# Side-chain swaps in a nanobody against a Nudix hydrolase domain protein

The surface this nanobody covers is a glutamate-rich helix bearing a tryptophan, together with neighbouring loops and a little of one strand. It belongs to a Nudix hydrolase domain-containing protein from Bacillales.

Target sequence: MPKPYKIAAKAIIFQGDRVLVLRKSKEERLAKNHHGWDFPGGGLEPDEPIMEALAREVWEETGLQVKVVGPVYIHDEVQEEKHLVVIKFACHQPEGELLLSGEHESAFWFPIDDVPGSVLPEWMKDEVARAWHIICNPPVK

Starting nanobody: QLQLVESGGGLVQAGGSMRLSCAASRNTEKLGLGWHRQAPGKQRELVAKIFSDKATYADSVKGRFTISRDNTKNTVYLQMNSLKVEDTAVYYCAAVNVALAITYWGQGTQVTVSS

In silico complex, binder last:
Amino acid sequence: MPKPYKIAAKAIIFQGDRVLVLRKSKEERLAKNHHGWDFPGGGLEPDEPIMEALAREVWEETGLQVKVVGPVYIHDEVQEEKHLVVIKFACHQPEGELLLSGEHESAFWFPIDDVPGSVLPEWMKDEVARAWHIICNPPVK
Amino acid sequence: QLQLVESGGGLVQAGGSMRLSCAASRNTEKLGLGWHRQAPGKQRELVAKIFSDKATYADSVKGRFTISRDNTKNTVYLQMNSLKVEDTAVYYCAAVNVALAITYWGQGTQVTVSS
């Protein structure tokens, strides 16, 4: 049987020269056996446009509203139960008050200049750099 | 335009309970709903939010406050238990259209907790 596709959208959110990175809860880290760093976002609901899903998941997980600048990266992987496709978006101008939902235990606004030397995974450092490039050189409409 | 009207505030003794209601002028099913509060001389803070049936709470109220909604009445509630003097504030209902980046605010209702 072919595996179902699951589509997710993630937001790489900048405020000035800082980027938002989330830490998954201890329960989530243990269940998934990984470093537990994350960007806000999640899966699309049925019949849900991707930009609406991104806005919804960001607000649900963080309480923030953001402006999308453009797509940054597409990551996919074929897993045992699904073919996961994750679309990453560069976002900025966050508004609202940060209040994390239960799947994340903390949030950090990393200075962009500190990201290369940080404890963040290499894939996350790469995606931040790609997203920052989009922020600094926004696509023509 | 969405109008939000809070009710249920007032004076309550510490340790007591109070339920706030926020009636919306139209359906809020696809909106993020939240309760904020502002104590005298302090910044306004988000204490509870709900989208669909997923609720999140600030640490200061977790375990004591419960946000809920009734889509048939276009109403969101804040059940406040084990009230403390520190909970004294004006409480504001908010509704967020996340797709349009629009926030609607109620006028606020005063909650006063006496020792």
């Amino acid at each position: 049987m072919p595996k179902p596709y699951k589509i997710a959208a993630k937001a790489i959110i900048f405020q000035g020269d800082r980027v938002l990175v989330l830490r998954k809860s201890k329960e989530e880290r243990l269940a998934k056996n990984h470093h537990g760093w994350d960007f806000p976002g999640g899966g699309l609901e049925p019949d849900e446009p991707i930009m609406e899903a991104l806005a919804r998941e960001v607000w649900e997980e963080t309480g923030l509203q953001v402006k999308v600048v453009g797509p940054v990266y597409i990551h996919d992987e074929v897993q045992e139960e699904k073919h996961l496709v994750v679309i990453k978006f560069a976002c900025h101008q966050p508004e609202g008050e940060l209040l994390l939902s239960g799947e994340h235990e903390s949030a950090f606004w990393f200075p962009i200049d500190d990201v290369p030397g940080s404890v963040l995974p290499e894939w996350m450092k790469d995606e931040v750099a790609r997203a920052w490039h989009i922020i600094c050189n926004p696509p023509v409409k | 335009q969405l109008q939000l009207v809070e009710s249920g505030g007032g004076l309550v003794q510490a340790g007591g309970s109070m339920r706030l209601s926020c009636a919306a002028s139209r359906n809020t099913e696809k909106l993020g709903l939240g309760w904020h509060r502002q104590a005298p001389g302090k910044q306004r803070e988000l204490v509870a939010k709900i989208f669909s049936d997923k609720a999140t709470y600030a640490d200061s109220v977790k375990g004591r406050f419960t946000i809920s909604r009734d889509n048939t009445k276009n109403t969101v509630y804040l059940q406040m238990n084990s009230l403390k003097v520190e909970d004294t504030a004006v409480y504001y209902c908010a509704a967020v259209n996340v797709a349009l980046a629009i926030t609607y605010w109620g006028q606020g209702t005063q909650v006063t907790v006496s020792s």

Every structure and outcome here is computed rather than measured. Residues are numbered sequentially along each chain, without an antibody numbering scheme. Each design is compared with the baseline, the best design up to that point.

## G32L

Is G32L, in CDR1, harmful or helpful?

Prediction: Very harmful, apparently. The binder's G32 only grazes target W59, and with leucine there the nanobody cannot be placed reliably. Glycine has no side chain, so there may be no room for leucine's bulk. G32 stays.

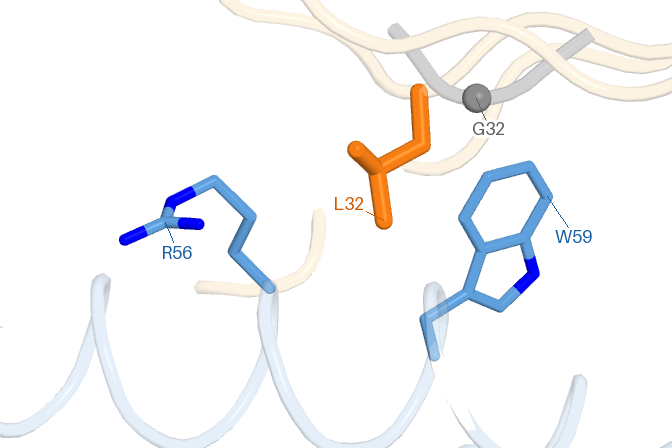
G32L near target R56 and W59, with the old side chain gray, the new one orange and target residues blue. Dashes in these pictures mark polar contacts in a single prediction; the text follows the consensus of the predictions, so the two can differ.

## G32H

Would G32H hurt how this binder sticks to the target?

Prediction: Yes, it is expected to hurt badly. Histidine could in principle stack against target W59, but glycine's faint contact gives way to a complex too uncertain to interpret. Crowding is again plausible, and the baseline stands.

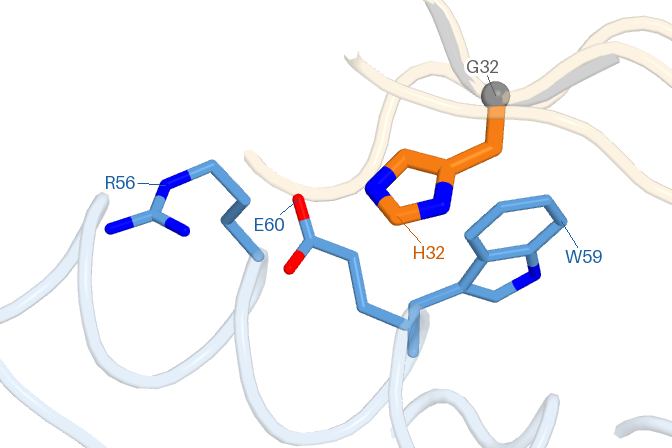
G32H laid onto the earlier design's pose, beside target R56, W59 and E60.

## V98P

In which direction does V98P, in CDR3, shift affinity for the target?

Prediction: Upward; affinity likely rises. Proline rests against target A55, R56 and W59 just as valine does, so the contacts do not explain the gain. Its ring restricts the backbone and may steady the loop against the helix. V98P joins the baseline.

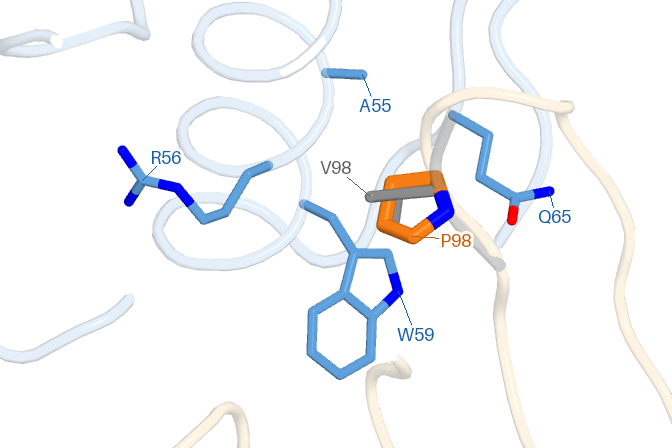
V98P with target A55, R56, W59 and Q65.

## P98L

Does P98L harm or help?

Prediction: It apparently harms. Leucine keeps proline's contacts with target R56 and W59 but loses A55. A longer, more flexible side chain may sit less snugly on the helix. P98 stays.

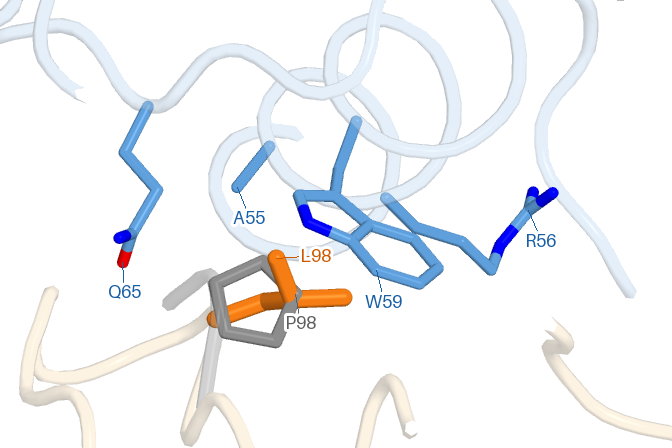
P98L with target A55, R56, W59 and Q65.

## F51A

Would F51A, in CDR2, loosen the binder's hold?

Prediction: Yes, it is expected to. Phenylalanine lies against target R56, W59 and E60, whereas alanine no longer reaches R56. A methyl group probably covers too little of this helix face, and F51 remains.

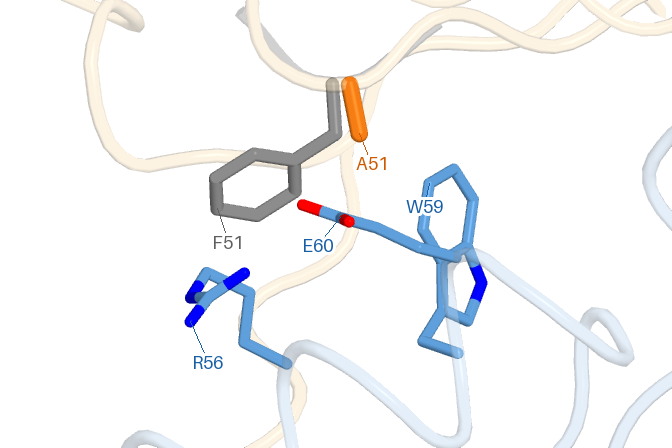
F51A with target R56, W59 and E60.

## A99L

Which way does A99L, in CDR3, move affinity?

Prediction: Upward; affinity likely increases. Alanine meets only target E52, while leucine also reaches target M51 and A55. The added nonpolar packing seems to outweigh a lost contact between the binder's P98 and target R56. A99L is carried forward with V98P.

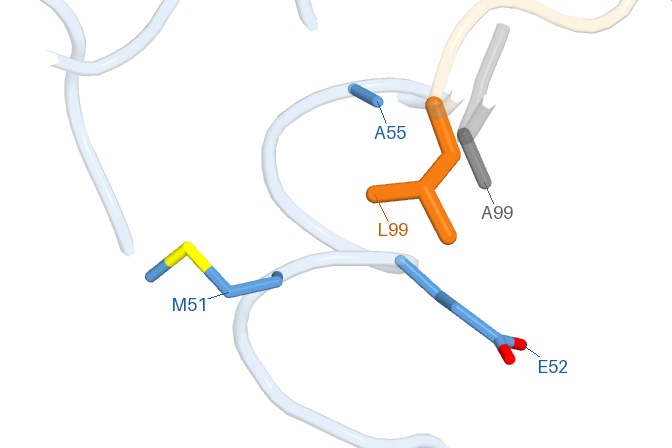
A99L with target M51, E52 and A55.

## T103A

Is T103A, in CDR3, a help or a hindrance?

Prediction: A major hindrance, apparently. Threonine hydrogen-bonds to target Q65, which alanine, lacking a hydroxyl, merely brushes. Elsewhere, the binder's L99 loses target A55, while its framework H36 gains a hydrogen bond to target E97. The missing bond to Q65 is probably the main cost. T103 stays.

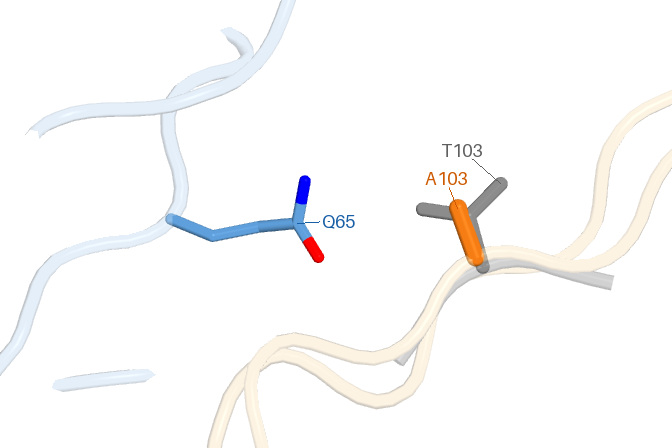
T103A beside target Q65.

## L99V

Would the binder swap L99V weaken its grip?

Prediction: Yes, a large loss is expected. Valine retains target E52 but gives up target M51 and A55, leaving the same contact that alanine makes. Being nonpolar seems insufficient without leucine's reach. The baseline keeps leucine.

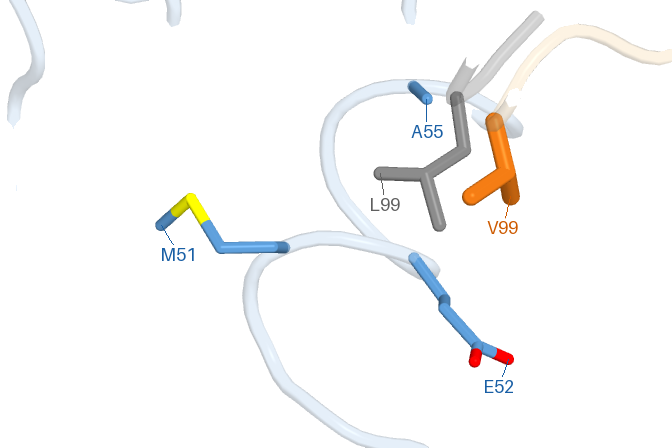
L99V with target M51, E52 and A55.

## G32R

Where does G32R send affinity?

Prediction: Downward; affinity likely drops sharply. A long, charged side chain replaces the glycine that skims target W59, and no trustworthy binding arrangement emerges. Leucine, histidine and arginine differ chemically yet fare alike, suggesting a need for glycine's small size or backbone freedom. G32 stays.

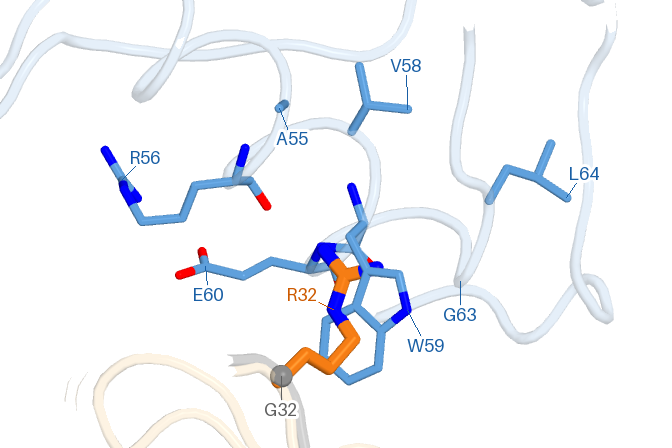
G32R laid onto the earlier design's pose, among target residues including R56, W59, E60 and G63.

## F51L

Is F51L helpful or harmful?

Prediction: Harmful, apparently. Leucine preserves phenylalanine's packing with target R56 and W59 but loses E60. Like alanine, it seems to cover only part of the patch that the ring spans. F51 remains.

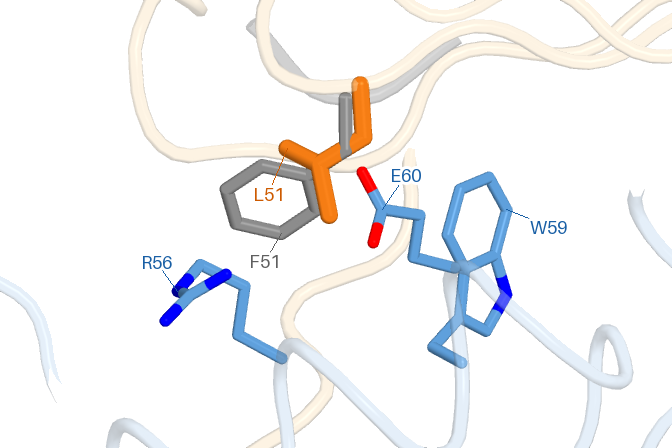
F51L with target R56, W59 and E60.

## A101P

Would A101P, in CDR3, hurt binding?

Prediction: Yes, it is predicted to hurt. Alanine lightly touches target Q65 and K67, and proline brushes only Q65. The binder's P98 regains target R56 and its L100 adds a backbone hydrogen bond to target Q65, but its L99 loses target M51. Proline may reshape the loop at a net cost, though these mixed changes do not settle the cause. The baseline stands.

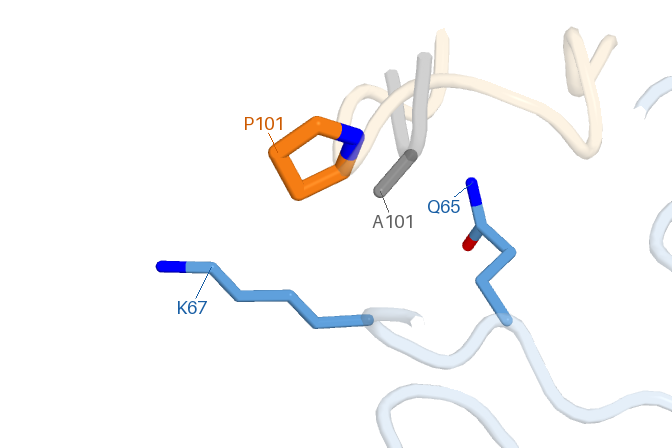
A101P with target Q65 and K67.

## L99E

In which direction does the binder swap L99E shift affinity?

Prediction: Downward; affinity likely falls steeply. Leucine nestles against target M51, E52 and A55, while the glutamate design has no dependable placement. A negative charge probably suits neither the nonpolar residues nor the acidic E52. Leucine stays.

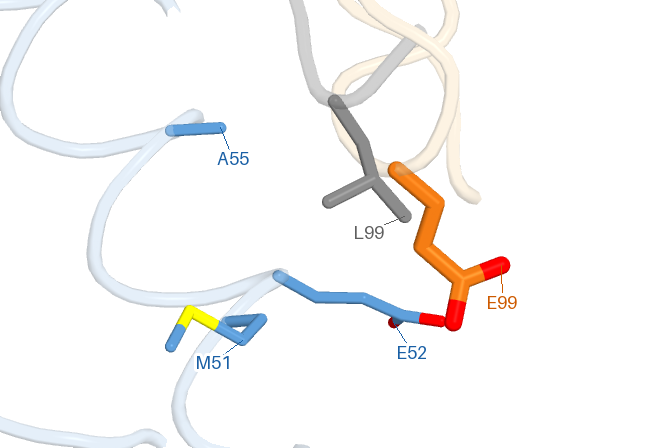
L99E with target M51, E52 and A55.

## F51M

Is F51M harmful or helpful?

Prediction: Neither, apparently. Methionine covers target R56, W59 and E60 as phenylalanine does, and the binder's K54 gains packing against target E60. Set beside alanine and leucine, this suggests that spanning the patch matters more than having an aromatic ring. With no clear gain, the baseline keeps F51.

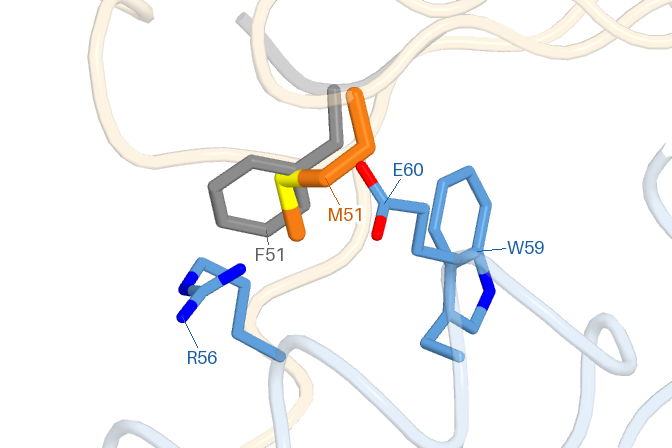
F51M with target R56, W59 and E60.

## A101R

Would A101R hurt how the nanobody holds the target?

Prediction: No, it should actually help. Where alanine hardly reaches target Q65 and K67, arginine lies along Q65, V66 and K67, hydrogen-bonds to the backbone of Q93 and forms a salt bridge with E95. Its long stem and charged tip seem to more than repay a lost contact between the binder's L99 and target E52. A101R joins the baseline.

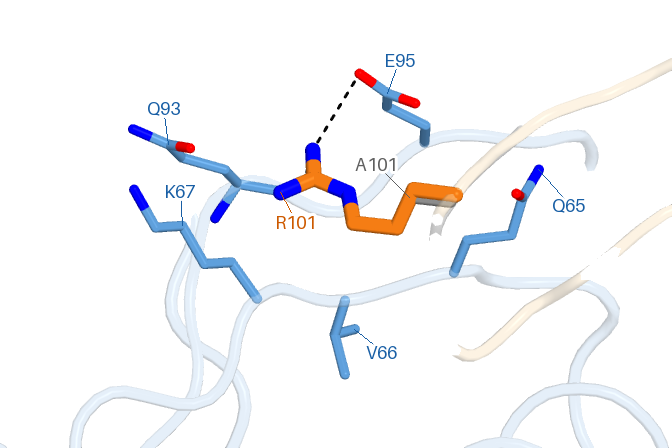
A101R with target Q65, V66, K67, Q93 and E95.

## R101F

Which way does R101F push affinity?

Prediction: Downward; affinity likely drops. Phenylalanine still contacts target Q65, V66, K67 and E95, and the binder's L99 recovers target E52. However, the salt bridge and the hydrogen bond to target Q93 disappear, which suggests that arginine's polar tip adds something bulk cannot. R101 stays.

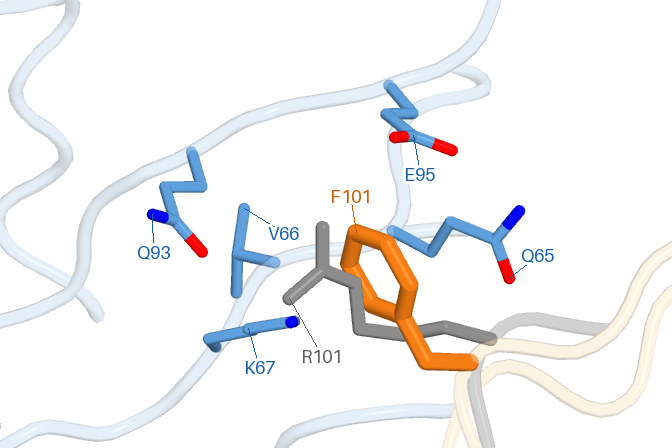
R101F with target Q65, V66, K67, Q93 and E95.

## L33Q

Does L33Q, in CDR1, help or harm?

Prediction: Neither, it seems. Leucine and glutamine each make only glancing contact with target W59, so the change in polarity probably matters little to the interface. The baseline keeps L33.

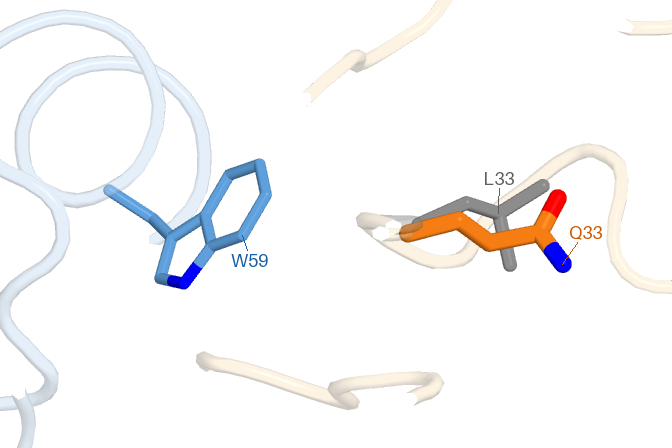
L33Q near target W59.

## Y57K

Would Y57K, in CDR2, impair binding?

Prediction: No, it likely has no real effect. Tyrosine scarcely meets target L99, and the same holds for lysine. The position seems too peripheral for a ring or a charge to count, and Y57 stays.

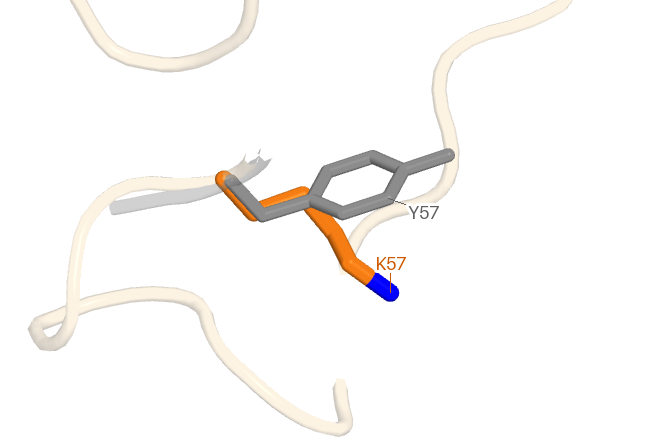
Y57K, with no target residue close enough to be drawn.

## V98P, A99L and A101R together

The best design overall carries these three CDR3 swaps. It is predicted to bind far better than the start, with a confidently modelled interface.

Final nanobody: QLQLVESGGGLVQAGGSMRLSCAASRNTEKLGLGWHRQAPGKQRELVAKIFSDKATYADSVKGRFTISRDNTKNTVYLQMNSLKVEDTAVYYCAAVNPLLRITYWGQGTQVTVSS

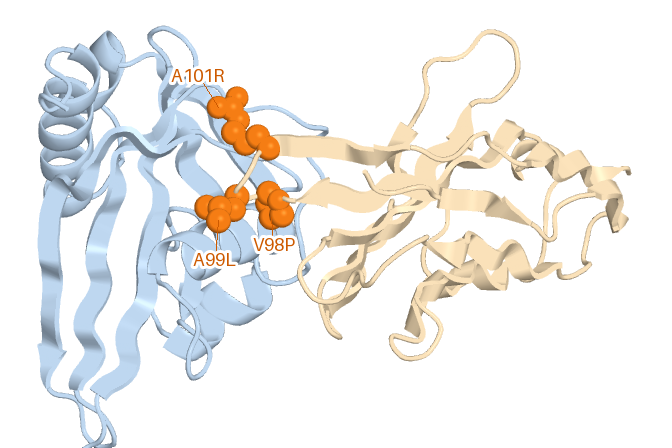
The whole final complex, with the target pale blue, the binder pale orange and the side chains changed by V98P, A99L and A101R as orange spheres.

## What this target wants from a binder

Along the target helix, the predictions favor nonpolar side chains of the right shape. Binder position 51 does best with phenylalanine or methionine spanning target R56, W59 and E60. Position 98 prefers proline against target A55 and W59, and position 99 prefers leucine, long enough to reach target M51 and A55.

Beside the helix, they favor polar partners: arginine at binder position 101 for target E95 and the Q93 backbone, and threonine at 103 for target Q65. The binder's L46, K49, K54, T56, V96 and I102 also contribute to the modelled interface, although no swap tests them.

The predictions argue most strongly against bulk in place of the binder's G32, valine or glutamate at 99, and loss of the threonine at 103. They also disfavor alanine or leucine at 51, leucine at 98, and proline or phenylalanine at 101. Binder positions 33 and 57 tolerate the swaps tried, with no expected gain.